Fitting an antibody to a loop of a bacterial FeoA-like protein

The chemical problem at this site was one of mixed character. A loop offered proline, leucine and exposed backbone, while an aspartate, an arginine and a lysine lay close by, so a binder faced a greasy surface and both signs of charge within a small area. The target was a bacterial ferrous iron transporter FeoA-like domain-containing protein, and the binder was an antibody Fv.

The target sequence was: MTLADLKVGNRARIVELAGEDETVERLMEMGLTEGTEFSLVRFAPLGDPLEIKTRGYHLSLRKADAANIKVEPING

The starting design was: VH: QITLKESGPTLVKPTQTLTLTCTFSGFSLTTADVGVSWIRQPPGKALEWLALIWGDDDKYNNPSLKSRLTVTKDTSKNQVVLTMTNMDPVDTATYYCARVRSIIGFTYWGQGTLVTVSS VL: DIQMTQSPSSLSTSVGDRVTITCRASQGIDRSVAWYQQKPGKAPKLLIYEASKLYSGVASRFSGSGSGTDFTFTISSLQPEDVATYFCQQSYGDPITFGQGTKLEIK

Every structure and every change in binding described here was predicted by computation, and none was measured. Antibody residues carry HC or LC for the heavy or light chain, and residues without a prefix belong to the target. Numbering runs sequentially along each chain and follows no antibody scheme.

At the start, the target's P45 lay among HC W49, HC L52, HC Y60, LC D94 and LC I96, while L46 rested against HC W54, LC S91 and LC I96. The target's R62 formed salt bridges with LC D30 and LC E50. Each step was made on the baseline, meaning the best design so far, and compared with it.

Step 1. The substitution LC D94->T, in CDR-L3, had a strongly negative predicted effect. The aspartate had rested against P45, whereas with threonine the complex could not be modelled reliably. A side chain that branches next to the backbone may have fitted poorly here, though no dependable structure showed it. The starting design remained the baseline.

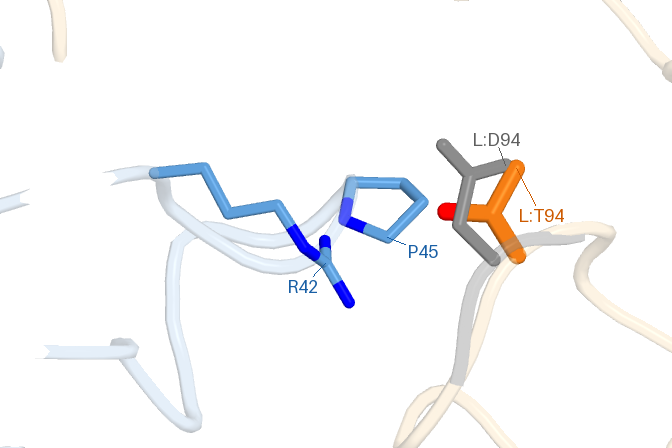
LC D94->T is shown near R42 and P45, with the old side chain gray, the new one orange and target residues blue. Only one of the repeated predictions is pictured each time, with dashes for its possible hydrogen bonds; some don't hold up in repeat predictions, and the text doesn't count them.

Step 2. Together, HC Y60->F in CDR-H2, LC S32->Y in CDR-L1 and LC D94->N in CDR-L3 were expected to help. HC F60 gave up the hydrogen bond to the backbone of F43 but still covered A44 and P45, and LC N94 stayed against P45. LC Y32 traded serine's hydrogen bond with R62 for one with D48, and laid its ring on D48 and P49. Nearby, LC R31 replaced LC D30 in packing against R62, despite the like charge. The broader cover of the loop plausibly contributed, but no single substitution could be credited. All three entered the baseline.

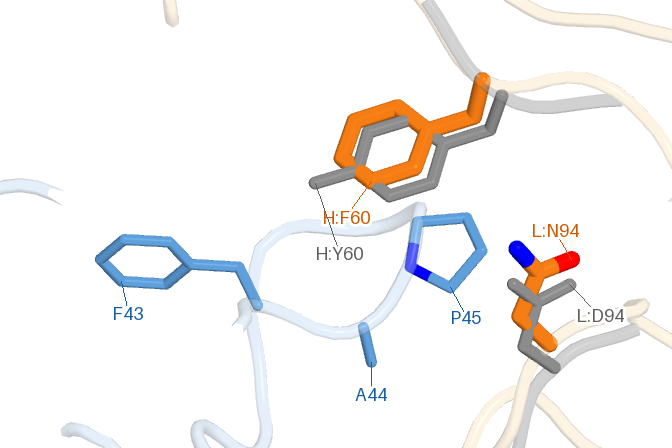
HC Y60->F and LC D94->N are shown with the target's F43, A44 and P45.

Step 3. For LC Y92->A, in CDR-L3, the predicted effect was negative. The tyrosine had lain against P49 and S60 and made a hydrogen bond to S60, while alanine only grazed A44 and P49. Reaching both the loop and the neighboring strand probably took a large side chain, and tyrosine stayed.

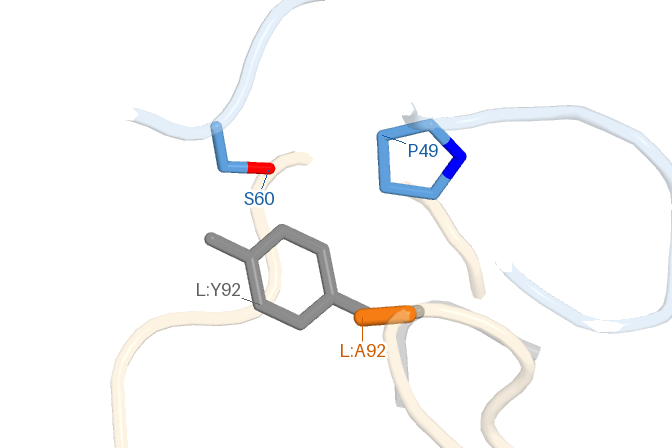
LC Y92->A is shown with the target's P49 and S60.

Step 4. In CDR-H3, HC I103->E was expected to help. Glutamate preserved the backbone-to-backbone hydrogen bond with L46 and the packing on D48, and it added a salt bridge to K63, in a target helix. That pairing apparently outweighed the cost of bringing a negative charge near D48. The substitution was carried forward.

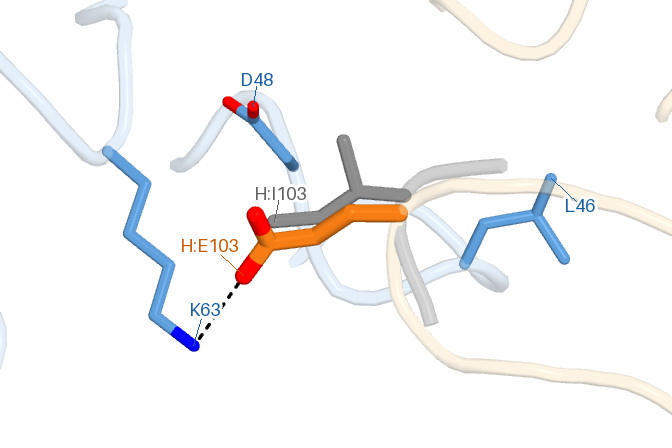
HC I103->E is shown with the target's L46, D48 and K63.

Step 5. The combination of LC D30->F, LC Y32->R and LC N94->T was expected to hurt badly. The old residues had supplied a salt bridge to R62, a hydrogen bond to D48 and packing along the loop. The variant had no trustworthy placement on the target, so its contacts were unknown. Threonine at LC 94 was a suspect after step 1, but the three effects could not be separated, and the baseline stood.

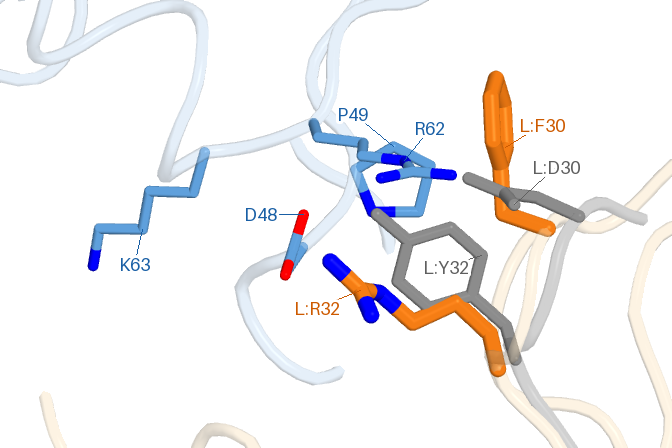
LC Y32->R and LC D30->F are shown near D48, P49, R62 and K63, with the variant laid onto the baseline's pose.

Step 6. With LC I96->Y, in CDR-L3, came a large negative predicted effect. Isoleucine had touched both P45 and L46, and with tyrosine no convincing arrangement of the complex emerged. A bulky ring with a polar tip may have crowded the pocket that received the loop. Isoleucine was retained.

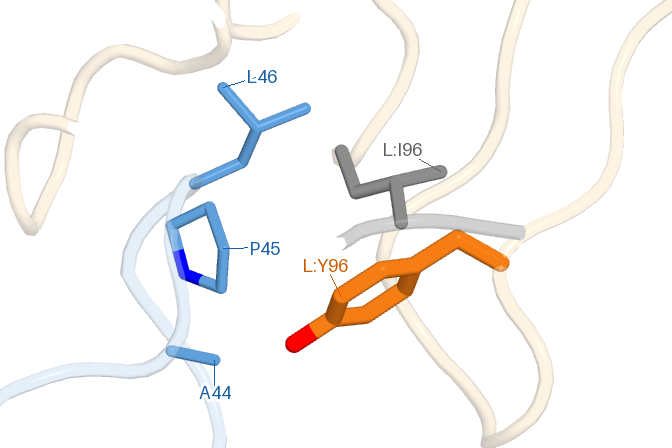
LC I96->Y is shown with the target's A44, P45 and L46.

Step 7. The predicted effect of HC S102->K, in CDR-H3, was positive. Serine's hydrogen bond to the backbone of L46 disappeared, and lysine lay against G47 instead. Glycine leaves its backbone open to a long side chain, but that contact alone did not clearly explain the gain. Lysine joined the baseline.

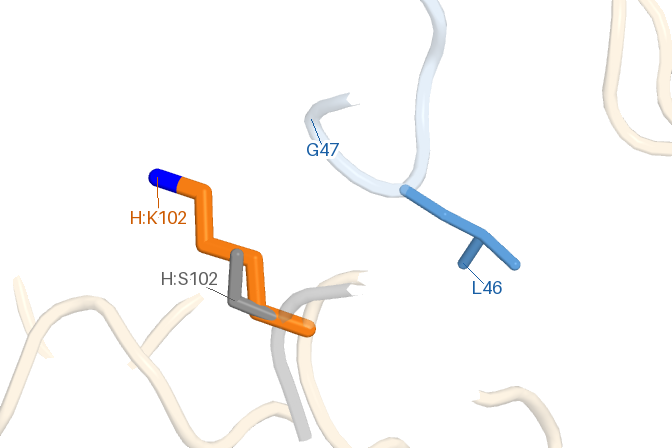
HC S102->K is shown with the target's L46 and G47.

Step 8. On its own, LC Y32->R was expected to make little difference. Arginine gave up the ring's packing on D48 and P49, but it hydrogen-bonded to the backbone of D48 and lay against the like-charged R62. Around it, R62 gained a salt bridge to LC E50 and packed with LC D30 in place of LC R31, while LC Y92 lost its hydrogen bond to S60. Gains and losses seemed to cancel, and the baseline kept tyrosine.

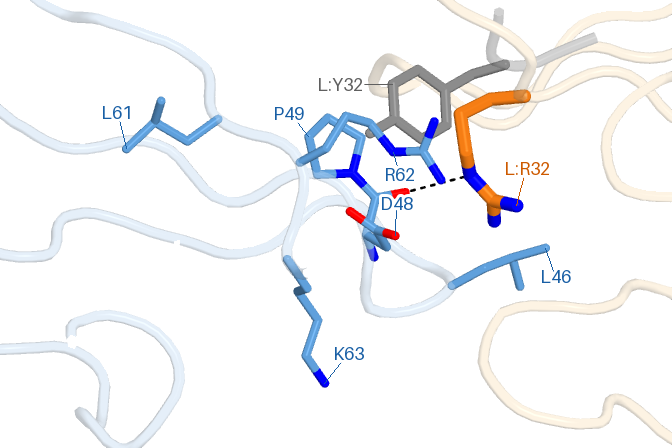
LC Y32->R is shown among target residues including D48, P49 and R62.

Step 9. The substitution LC D30->G, in CDR-L1, was expected to hurt. The salt bridge to R62 vanished, glycine made no lasting contact, and LC R31 no longer leaned on R62. Loss of the charge pair was a likely cause, perhaps along with a more flexible antibody loop. Aspartate remained.

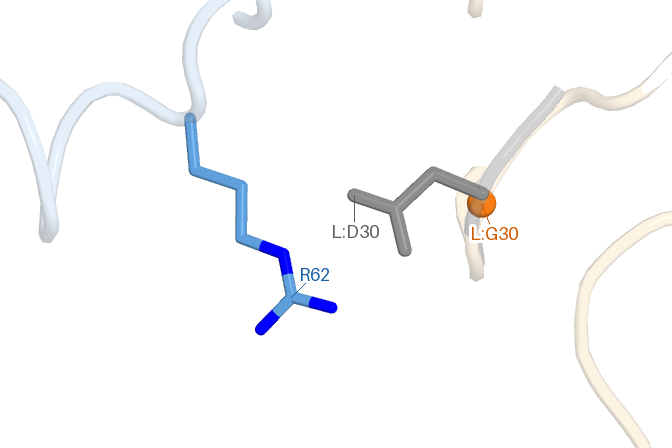
LC D30->G is shown with the target's R62.

Step 10. For LC D30->E, the predicted effect was also negative. Glutamate still formed the salt bridge, but the packing of LC R31 on R62 was again lost. Charge alone was evidently insufficient, and the shorter aspartate may have given a better local geometry. The baseline was unchanged.

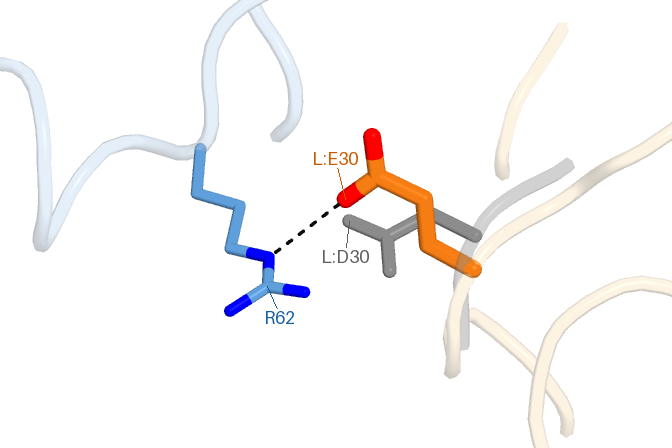
LC D30->E is shown with the target's R62.

Step 11. Made together, HC K102->I, HC E103->I and LC Y32->S had a strongly negative predicted effect. HC I102 still touched G47 and HC I103 kept the backbone bond to L46, but the salt bridge to K63 was gone. LC S32 turned to R62, abandoning tyrosine's contacts with D48 and P49. Packing was also lost between LC R31 and R62 and between LC Y92 and S60, and LC E50 came near the like-charged D48. Several losses probably added up, and none of the substitutions was kept.

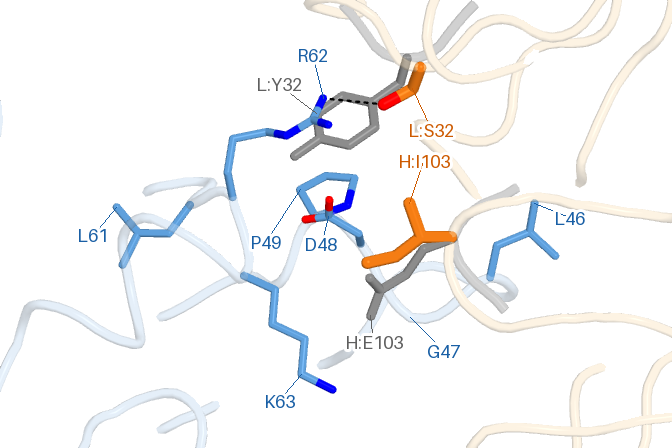
HC E103->I and LC Y32->S are shown among target residues including L46, D48, R62 and K63.

Step 12. LC Y32->K was expected to hurt. Lysine touched D48 and formed a salt bridge with it, but the contact with P49 was lost. LC Y92 also let go of S60, and LC R31 stopped packing on R62. An exposed charge pair competes with water, and this one seemingly could not repay those losses. Tyrosine stayed.

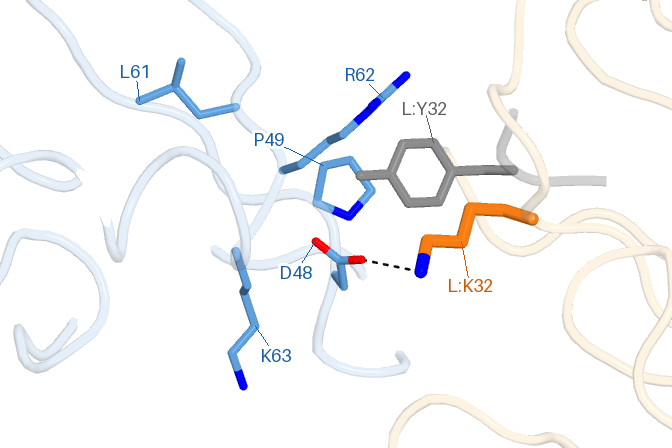
LC Y32->K is shown among target residues including D48, P49 and R62.

Step 13. The predicted effect of HC V34->L, HC K102->L and LC Y32->S together was large and negative. HC 34, in CDR-H1, had no stable contact with the target before or after. HC L102 only brushed L46 and G47, and LC S32 lost D48 and scarcely reached P49. The hydrogen bond from LC Y92 to S60 disappeared, and LC D30 replaced LC R31 in packing on R62. A looser hold on the loop was a reasonable reading, although an internal effect of HC L34 was also possible. The baseline stood.

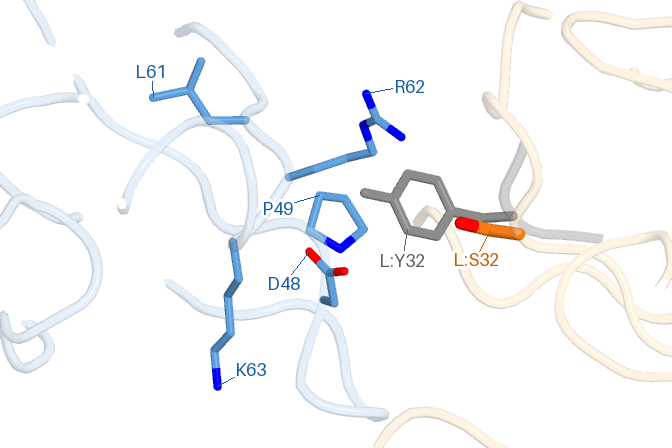
LC Y32->S is shown among target residues including D48, P49 and R62.

Step 14. LC R31->I, in CDR-L1, was predicted to be roughly neutral. Isoleucine kept the packing on R62 without the repulsion between two arginines, but LC E50 now sat near D48. One unfavorable pairing may have replaced another, or charge here may have mattered little. Arginine was retained.

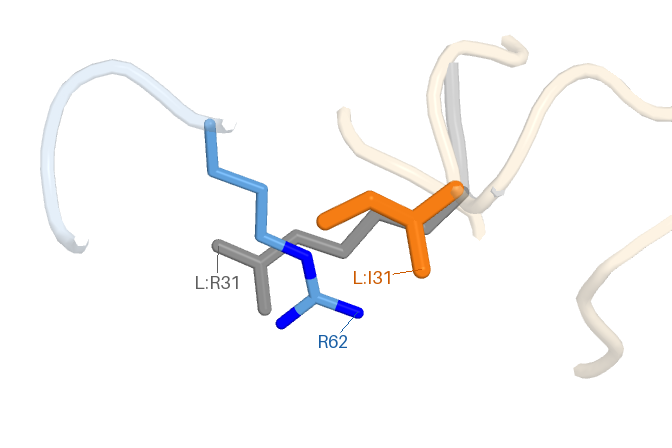
LC R31->I is shown with the target's R62.

Step 15. In CDR-H2, HC W54->Y was expected to leave binding about the same. Tyrosine kept the hydrogen bond to the backbone of P45 but not the packing on L46, and HC F60 lost touch with A44. This suggested that either aromatic hydrogen-bond donor could serve. Tryptophan remained in the baseline.

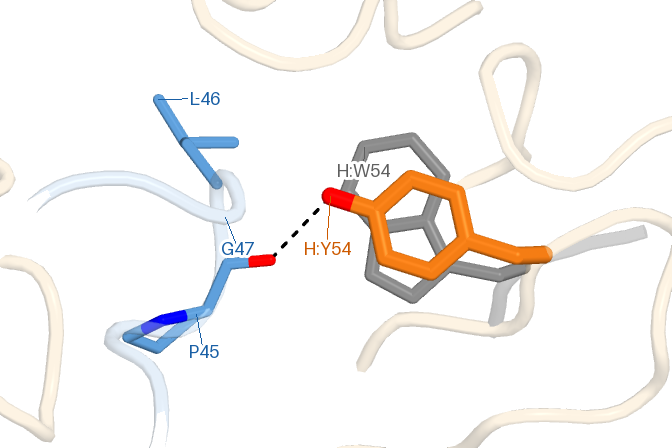
HC W54->Y is shown with the target's P45, L46 and G47.

Step 16. The substitution LC Y32->H had a negative predicted effect. Histidine still covered D48 and P49 but made no hydrogen bond to D48, and LC R31 lost its packing on R62. The smaller ring probably lacked the reach of tyrosine's hydroxyl, and it was not adopted.

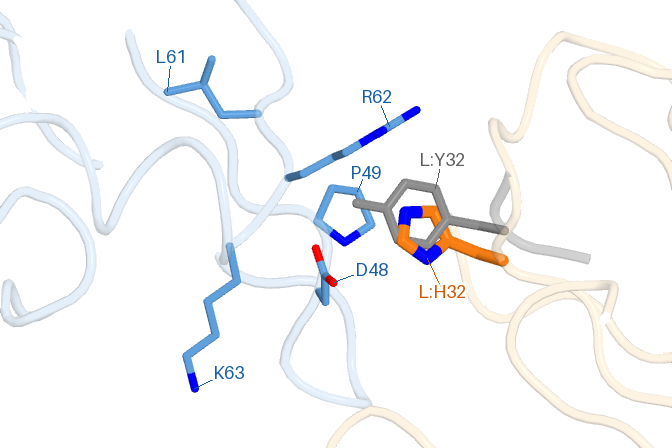
LC Y32->H is shown among target residues including D48, P49 and R62.

The best design overall was the baseline reached in step 7, carrying HC Y60->F, HC S102->K, HC I103->E, LC S32->Y and LC D94->N. Its predicted improvement over the start was large, although its interface was modelled with only moderate confidence.

Its sequence was: VH: QITLKESGPTLVKPTQTLTLTCTFSGFSLTTADVGVSWIRQPPGKALEWLALIWGDDDKFNNPSLKSRLTVTKDTSKNQVVLTMTNMDPVDTATYYCARVRKEIGFTYWGQGTLVTVSS VL: DIQMTQSPSSLSTSVGDRVTITCRASQGIDRYVAWYQQKPGKAPKLLIYEASKLYSGVASRFSGSGSGTDFTFTISSLQPEDVATYFCQQSYGNPITFGQGTKLEIK

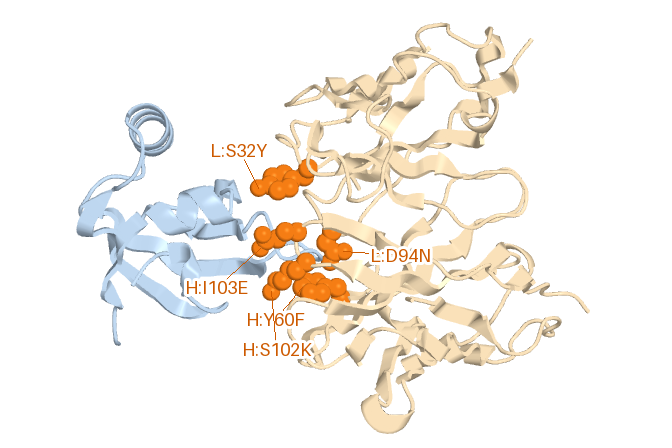
The whole final complex is shown with the target pale blue, the binder pale orange and the side chains that differ from the start as orange spheres.

What the predictions favored was a close, largely nonpolar pocket around P45 and L46, lined by HC W49, HC L52, HC F60 and the aliphatic LC I96, with an aromatic donor at HC 54 bonding to the loop's backbone. At the rim, they favored tyrosine at LC 92 to span P49 and S60, and tyrosine at LC 32 to cover the loop and bond to D48, although arginine did about as well there through other contacts. They preferred acids facing the basic residues, with aspartate at LC 30 for R62 and glutamate at HC 103 for K63, and lysine over serine at HC 102 beside G47. LC 31 tolerated either arginine or isoleucine.

The predictions argued against tyrosine at LC 96, threonine in place of aspartate or asparagine at LC 94, alanine at LC 92, glycine or glutamate at LC 30, and lysine or histidine at LC 32. On this surface, a complementary charge was expected to help when it left the surrounding packing intact.